# Side-chain swaps in a minibinder for a VRR-NUC domain-containing protein

The chosen site on the VRR-NUC domain-containing protein posed a problem of mixed chemistry. Tryptophan, methionine and aliphatic side chains lay among lysines, arginines and glutamates, on a surface built from β-strands and their neighboring helices and loops. A binder had to cover this surface while leaving its polar groups either paired or open to water.

Target sequence: MRESQIEKALVQQVKALGGEVRKVKWIGRNSAPDRLVMIKGNSFWAELKAPGEKPTPAQAREHERMRNMGQRIEVIDSIEQIQDLLK

Starting binder, 85 residues: SPPPATPEEAAEQLRRAARALGVPGLLPLADLHVFFQRRNAVYPPDDPDDPEAESARRIPARYARRAARHGLIIEPAPGSPPPNQ

The two are predicted to dock like this:
Amino acid sequence: MRESQIEKALVQQVKALGGEVRKVKWIGRNSAPDRLVMIKGNSFWAELKAPGEKPTPAQAREHERMRNMGQRIEVIDSIEQIQDLLK
Amino acid sequence: SPPPATPEEAAEQLRRAARALGVPGLLPLADLHVFFQRRNAVYPPDDPDDPEAESARRIPARYARRAARHGLIIEPAPGSPPPNQ
């Protein structure tokens, strides 16, 4: 399974719920999460990974920094995770 | 923190994060989030019966251009028309 297949599933499932996904590039912040999921009453940043791949230490630090500022950050490395994340 | 209850609360959380992170490009992204939540409550994404379908494509592009001026590049949804030149 590739990261692109996970992205397709996320986009399809979010769209089915009336939401939007956008890929975001943060100039000057290489370790920030690169997708925003916008769903009614909920939103979160997503870091997509190939199956079993983990955030780098720099990504993990930036994720924690953003969580401390009230942002929800999810790391997604399987299609099976997506349903629960969208609840 | 509890999840936001409304699109306006979600946007305000993102605006607070924009200020704390020093990333002003997140402000237009917060506006885009509210736009999508309000529009998609009336018309699902890509609804052919939406009488405002052209605005629903142009308005996000304007927010993306504003974010880009502040170093936050928001890519369009797949299949979107190119930005107006």
């Amino acid at each position: 399974m590739r990261e692109s297949q996970i992205e397709k599933a996320l986009v399809q499932q979010v769209k089915a719920l009336g939401g939007e996904v956008r890929k975001v590039k943060w100039i000057g912040r290489n370790s920030a999460p690169d997708r925003l999921v916008m769903i009614k009453g909920n939103s979160f940043w997503a870091e997509l990974k190939a199956p079993g791949e983990k955030p780098t230490p720099a990504q993990a630090r930036e994720h924690e920094r953003m969580r401390n500022m009230g942002q929800r950050i999810e790391v997604i490395d399987s299609i099976e995770q997506i349903q629960d994340l969208l609840k | 923190s509890p999840p936001p209850a409304t699109p306006e609360e979600a946007a305000e959380q993102l605006r607070r994060a924009a200020r704390a992170l020093g990333v002003p490009g997140l402000l237009p992204l917060a506006d885009l989030h509210v736009f999508f939540q309000r529009r998609n409550a009336v018309y699902p994404p890509d609804d052919p019966d939406d009488p405002e379908a052209e605005s629903a494509r142009r308005i996000p592009a304007r927010y993306a251009r504003r974010a880009a001026r502040h170093g936050l590049i928001i890519e369009p949804a797949p299949g979107s028309p190119p930005p107006n030149q």

All structures and outcomes described here were computed, and none came from a binding measurement.

In the starting model, binder helix 1 lay against target W45, M69 and Q71, and helix 2 ran from target W26 and W45 past M38 to E20. A short binder strand and its flanking residues made backbone hydrogen bonds with target K23, K25 and I27. Each mutant was built from, and compared with, the best design so far, called the template.

## A17L

With A17L in place, predicted binding was stronger than for the starting design. Alanine at this helix 1 position had reached only target Q71, whereas leucine also met M66 and M69. Flexible, nonpolar methionines suit a branched hydrocarbon side chain, so the gain probably came from burying more hydrophobic surface. Nearby, binder L21 gained packing against target W26 and R29. The mutant became the template.

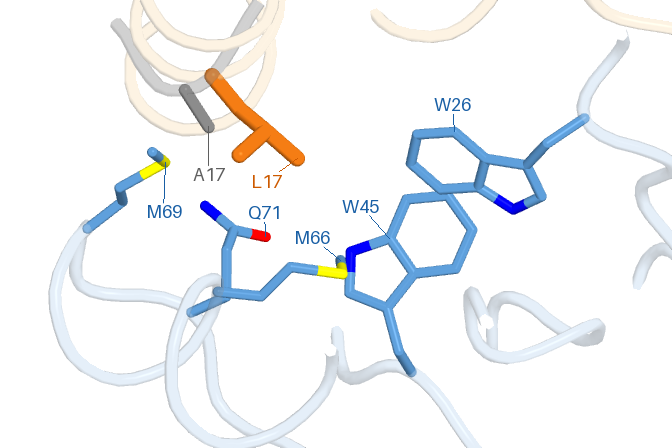
A17L is shown with the old side chain in gray, the new one in orange, and target W26, W45, M66, M69 and Q71 in blue. Here and below, any dashes link polar atoms that lie close in one sampled model; the text follows the consensus of the predictions, so the two can differ.

## F36V

The F36V mutant, modelled in complex with the target, seemed no different as a binder. In helix 2, phenylalanine had covered target E20, R22 and M38, of which valine kept only E20. Binder L32 picked up target M38, and binder R39 reached target G18 and E20, perhaps offsetting this and other lost contacts. The swap was not kept.

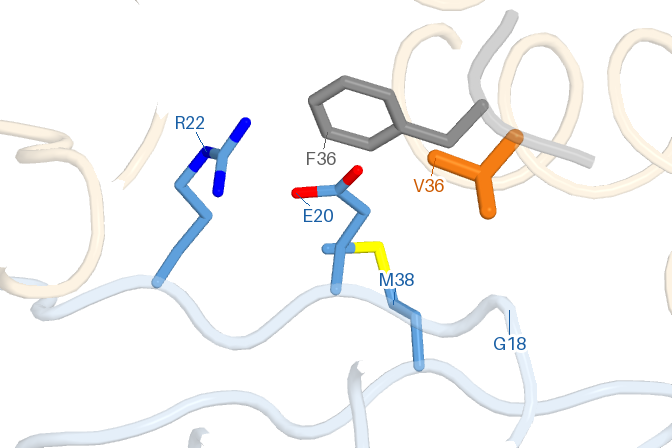
F36V is shown with target G18, E20, R22 and M38.

## L72V

Binding was evaluated for L72V, which was predicted to neither help nor hurt. Leucine in the binder strand had rested on target V24 and W26, while the shorter valine only grazed V24 and K25. Binder L29 gained contact with target V24 and may have compensated. The template retained L72.

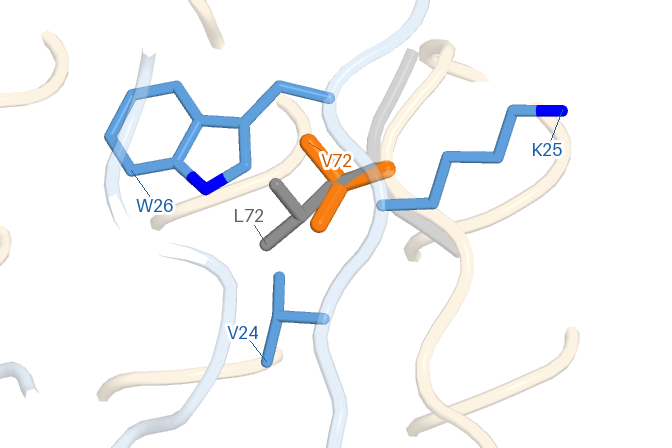
L72V is shown with target V24, K25 and W26.

## L72F and P78G

With L72F and P78G in place, computed binding was about the same as for the template. Phenylalanine lay against target V24 and W26, just as leucine had. In the loop beyond the strand, glycine exchanged proline's contact with target V11 for a backbone hydrogen bond to E7. The ring had found no new partner, although the separate effects of the two swaps remained unknown. Neither was carried forward.

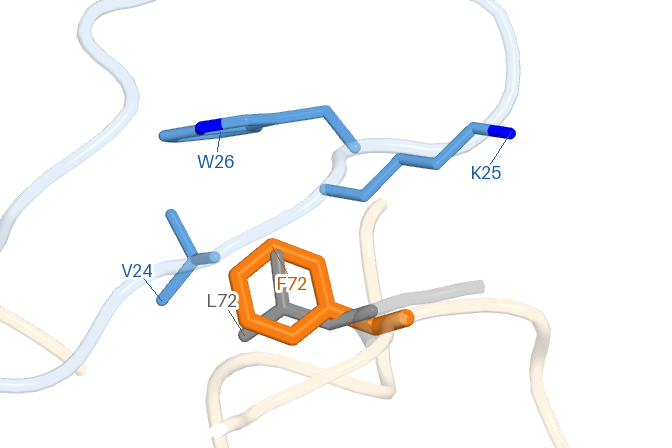
L72F is shown with target V24, K25 and W26.

## P60E

Modelled in complex with the target, the P60E mutant appeared to be a stronger binder. Proline in helix 3 had made no lasting contact with the target, whereas glutamate formed a salt bridge with target R22. Pairing that positive charge from a previously unused position was the likely benefit, though removing a proline may also have suited the helix. P60E joined A17L in the template.

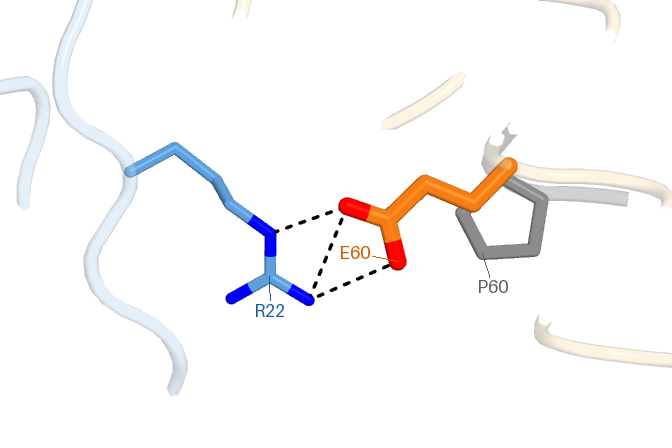
P60E is shown with target R22.

## L26T

Evaluation of L26T predicted a large loss of binding. Leucine in helix 2 had lain against both target tryptophans, W26 and W45, and with threonine the binder could not be placed reliably on the target. No new contacts could therefore be read. Threonine is shorter, more polar and β-branched, and probably could not fill the space beside the two rings. The swap was discarded.

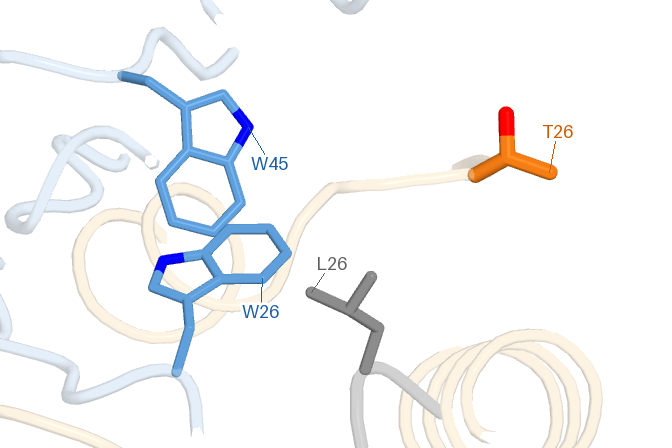
L26T is shown with target W26 and W45, with the mutant laid onto the template's pose.

## D46Q

With D46Q in place, predicted binding matched that of the template. The loop aspartate had formed a salt bridge with target K15, and the neutral glutamine found no consistent partner. This ion pair apparently contributed little, as is common when water can readily solvate both charges. The template was unchanged.

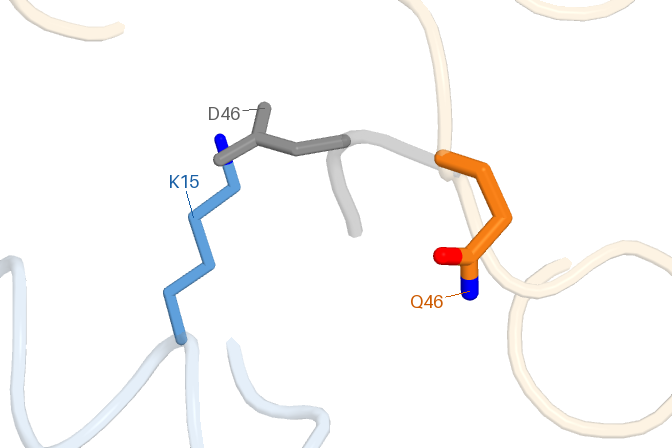
D46Q is shown with target K15.

## P4L

The modelled P4L mutant seemed to bind no differently. Proline in the N-terminal loop had only brushed target N42. Leucine settled against target G41, while binder A5 and H33 gained hydrogen bonds to target G41 and S43, respectively. These additions did not explain the flat outcome, and the swap was not adopted.

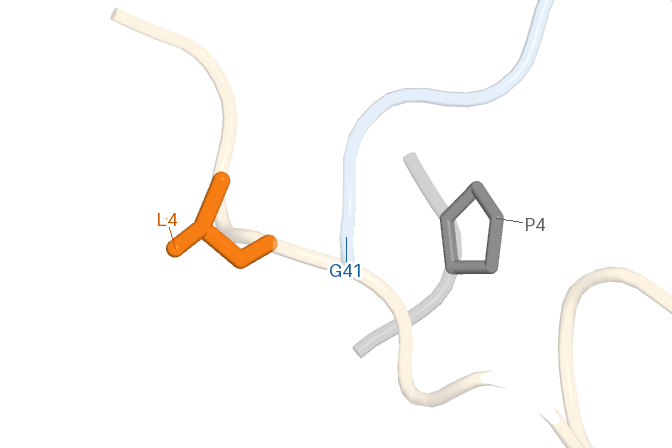
P4L is shown with target G41, with the template laid onto the mutant's pose.

## L17K

Binding was computed for L17K, which hurt it severely. In the template, leucine had contacted target W45, M69 and Q71. Lysine instead lay against target G70 and hydrogen-bonded to its backbone. Along helix 1, binder L14, A20 and L21 lost their respective contacts with target W45, M69 and W26. A charge in this nonpolar patch seemed to disturb the whole helix face, at a cost the hydrogen bond could not repay. L17 was retained.

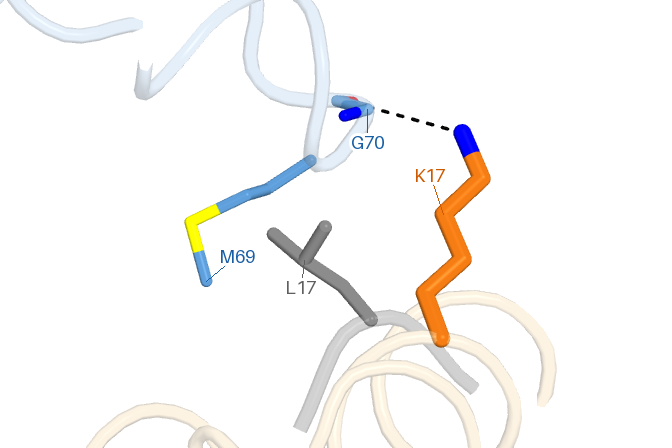
L17K is shown with target M69 and G70, with the template laid onto the mutant's pose.

## Q13Y

With Q13Y in place, expected binding stayed level with the template. Glutamine in helix 1 had skimmed target G70 and Q71. The tyrosine residue made a backbone hydrogen bond with Q71, but its ring gained no packing, which may explain why the extra bulk brought no benefit. The swap was set aside.

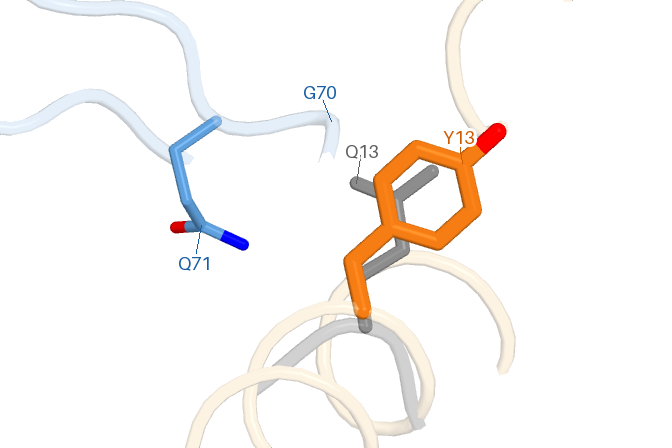
Q13Y is shown with target G70 and Q71.

## L21Y

The L21Y mutant, modelled on the target, appeared equivalent to the template. Leucine in helix 1 had touched target W26, R29 and M69. Tyrosine kept W26 and R29, traded M69 for M66, and added packing and a hydrogen bond with E62. The position evidently had room for a ring, but the cost of stripping water from the polar groups may have cancelled any gain. L21 stayed.

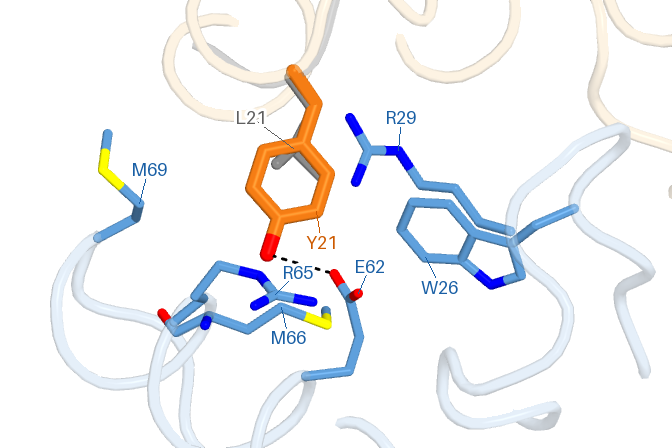
L21Y is shown with target W26, R29, E62, R65, M66 and M69.

## F36D

Binding was evaluated for F36D, which was predicted to weaken it. Aspartate remained against target E20 and M38 and replaced the ring's packing on R22 with a salt bridge, while binder I74 lost its contact with R22. Since the small valine had been tolerated here, charge was a likelier cause than size. The carboxylate sat beside acidic E20 and nonpolar M38, and R22 already had a partner in binder E60. The swap was rejected.

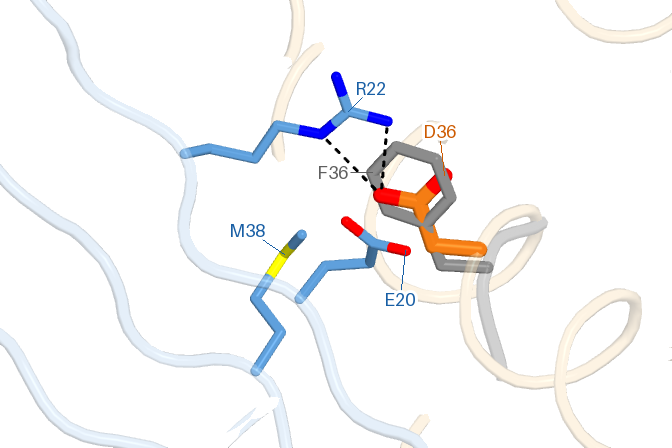
F36D is shown with target E20, R22 and M38.

## A10Y and A77W

With A10Y and A77W in place, modelled binding was essentially unchanged. Both alanines had been at the margin of contact, A10 in helix 1 near target G41 and N42, and A77 in a loop near target R22. Tyrosine reached target S43, and tryptophan spread over target V11, K15, V21 and R22. The contacts did not reveal why this wider footprint gave no advantage. Neither swap was kept.

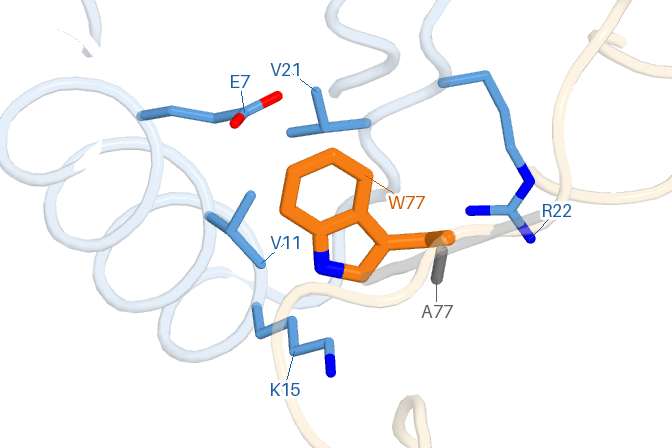
A77W is shown with target E7, V11, K15, V21 and R22.

## L26M and E75Q

The mutant carrying L26M and E75Q seemed a far weaker binder when modelled in the complex. Methionine did not maintain leucine's contacts with target W26 and W45. Just past the binder strand, glutamine lost the glutamate's backbone pairing and packing with target K23, along with its salt bridge to K25, and the binder shifted on the target. The L26T result made position 26 a plausible cause, but either swap could have contributed. Both were discarded.

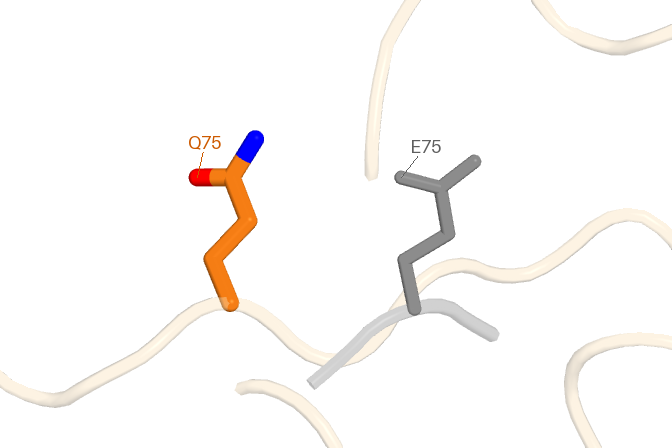
E75Q is shown with the template laid onto the mutant's pose and no target residue near enough to draw.

## L26V and L72V

Evaluation of L26V together with L72V predicted much weaker binding. Binder V26 had no stable hold on target W26 or W45, and V72 gave up leucine's packing on target V24 and W26 for glancing contact with V24 and K25. L72V alone had been neutral in an earlier template, which pointed to L26V. However, both leucines bordered target W26, so shortening them together may have compounded the loss. The template kept both leucines.

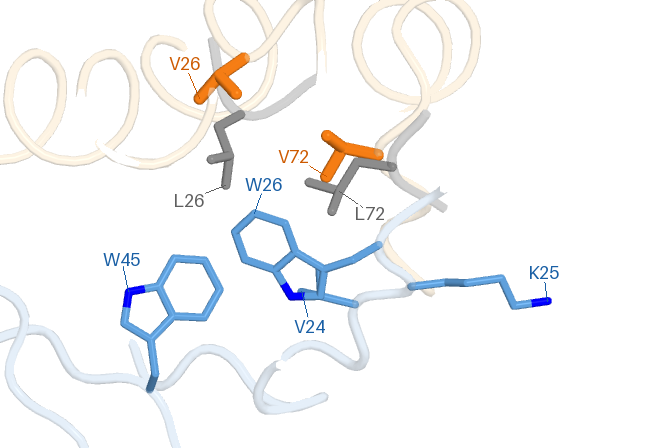
L26V and L72V are shown with target V24, K25, W26 and W45.

## F36L and Q37M

With F36L and Q37M in place, predicted binding was stronger than for the template. In helix 2, leucine preserved the phenylalanine's contacts with target E20 and M38 but released R22. Methionine replaced glutamine's hydrogen bond to the target G41 backbone with packing against G19, E20 and M38, and binder N40 also gained packing against target E20. The two nonpolar side chains may have fitted this surface more closely, although neither could be credited alone. Both entered the template.

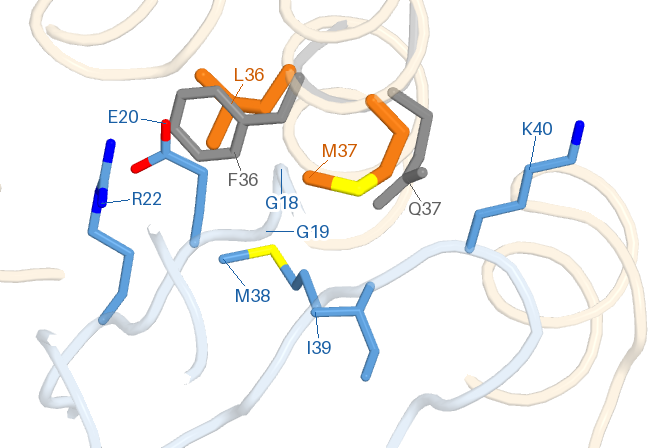
F36L and Q37M are shown with target G18, G19, E20, R22, M38, I39 and K40.

## P4H and G71Y

Modelled with the target, the mutant combining P4H and G71Y appeared to bind far more weakly. In the template, P4 had lightly touched target G41 and N42, and G71, in the loop before the binder strand, had paired with the backbone of target I27. The mutant gave no trustworthy bound arrangement. Glycine permits backbone angles that tyrosine disfavors, and position 4 had tolerated leucine, so G71Y was the likelier cause, though it was not tested alone. Neither swap was retained.

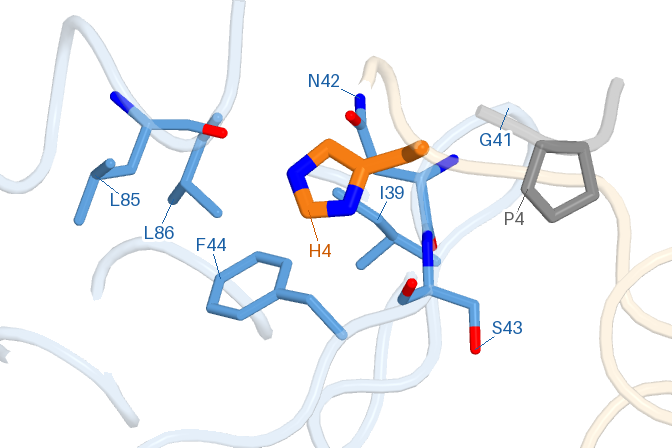
P4H is shown with target I39, G41, N42, S43, F44, L85 and L86, with the mutant laid onto the template's pose.

## A17L, F36L, Q37M and P60E combined

The best design of the series carried these four swaps. It was predicted to bind far more strongly than the starting design, and its interface was modelled with confidence.

Final sequence: SPPPATPEEAAEQLRRLARALGVPGLLPLADLHVFLMRRNAVYPPDDPDDPEAESARRIEARYARRAARHGLIIEPAPGSPPPNQ

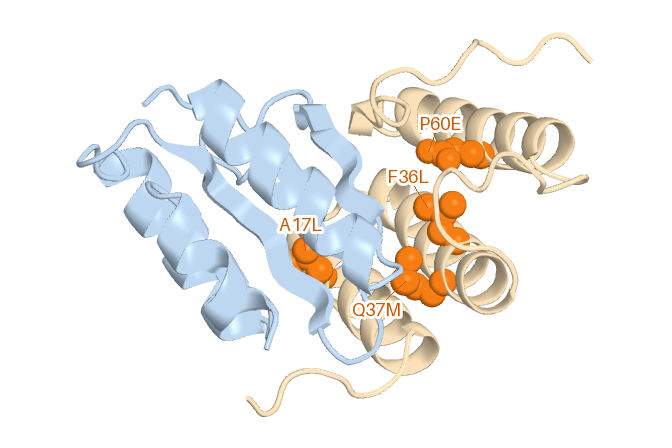
The whole final complex is shown with the target in pale blue, the binder in pale orange, and the side chains that differ from the start as orange spheres.

## What the predictions favored

The predictions favored a hydrophobic core with leucine at binder position 26, against target W26 and W45, and leucine at position 17, against target M66, M69 and Q71. Binder L14, L21 and L29 extended this surface. Farther along helix 2, the nonpolar pair of leucine and methionine at positions 36 and 37 suited target G19, E20 and M38, and glutamate at position 60 supplied a partner for target R22. Binder G71, I73 and E75 paired with the target's backbone, while position 72 accepted nonpolar side chains of several sizes.

The changes to avoid were a positive charge at binder position 17, a negative charge at position 36, and replacement of L26, since every mutant lacking that leucine was predicted to bind far more weakly. Paired swaps also suggested caution at binder G71 and E75. Larger side chains at peripheral positions added contacts without improving predicted binding, so the models favored a close nonpolar fit and a well-placed charge over a wider footprint.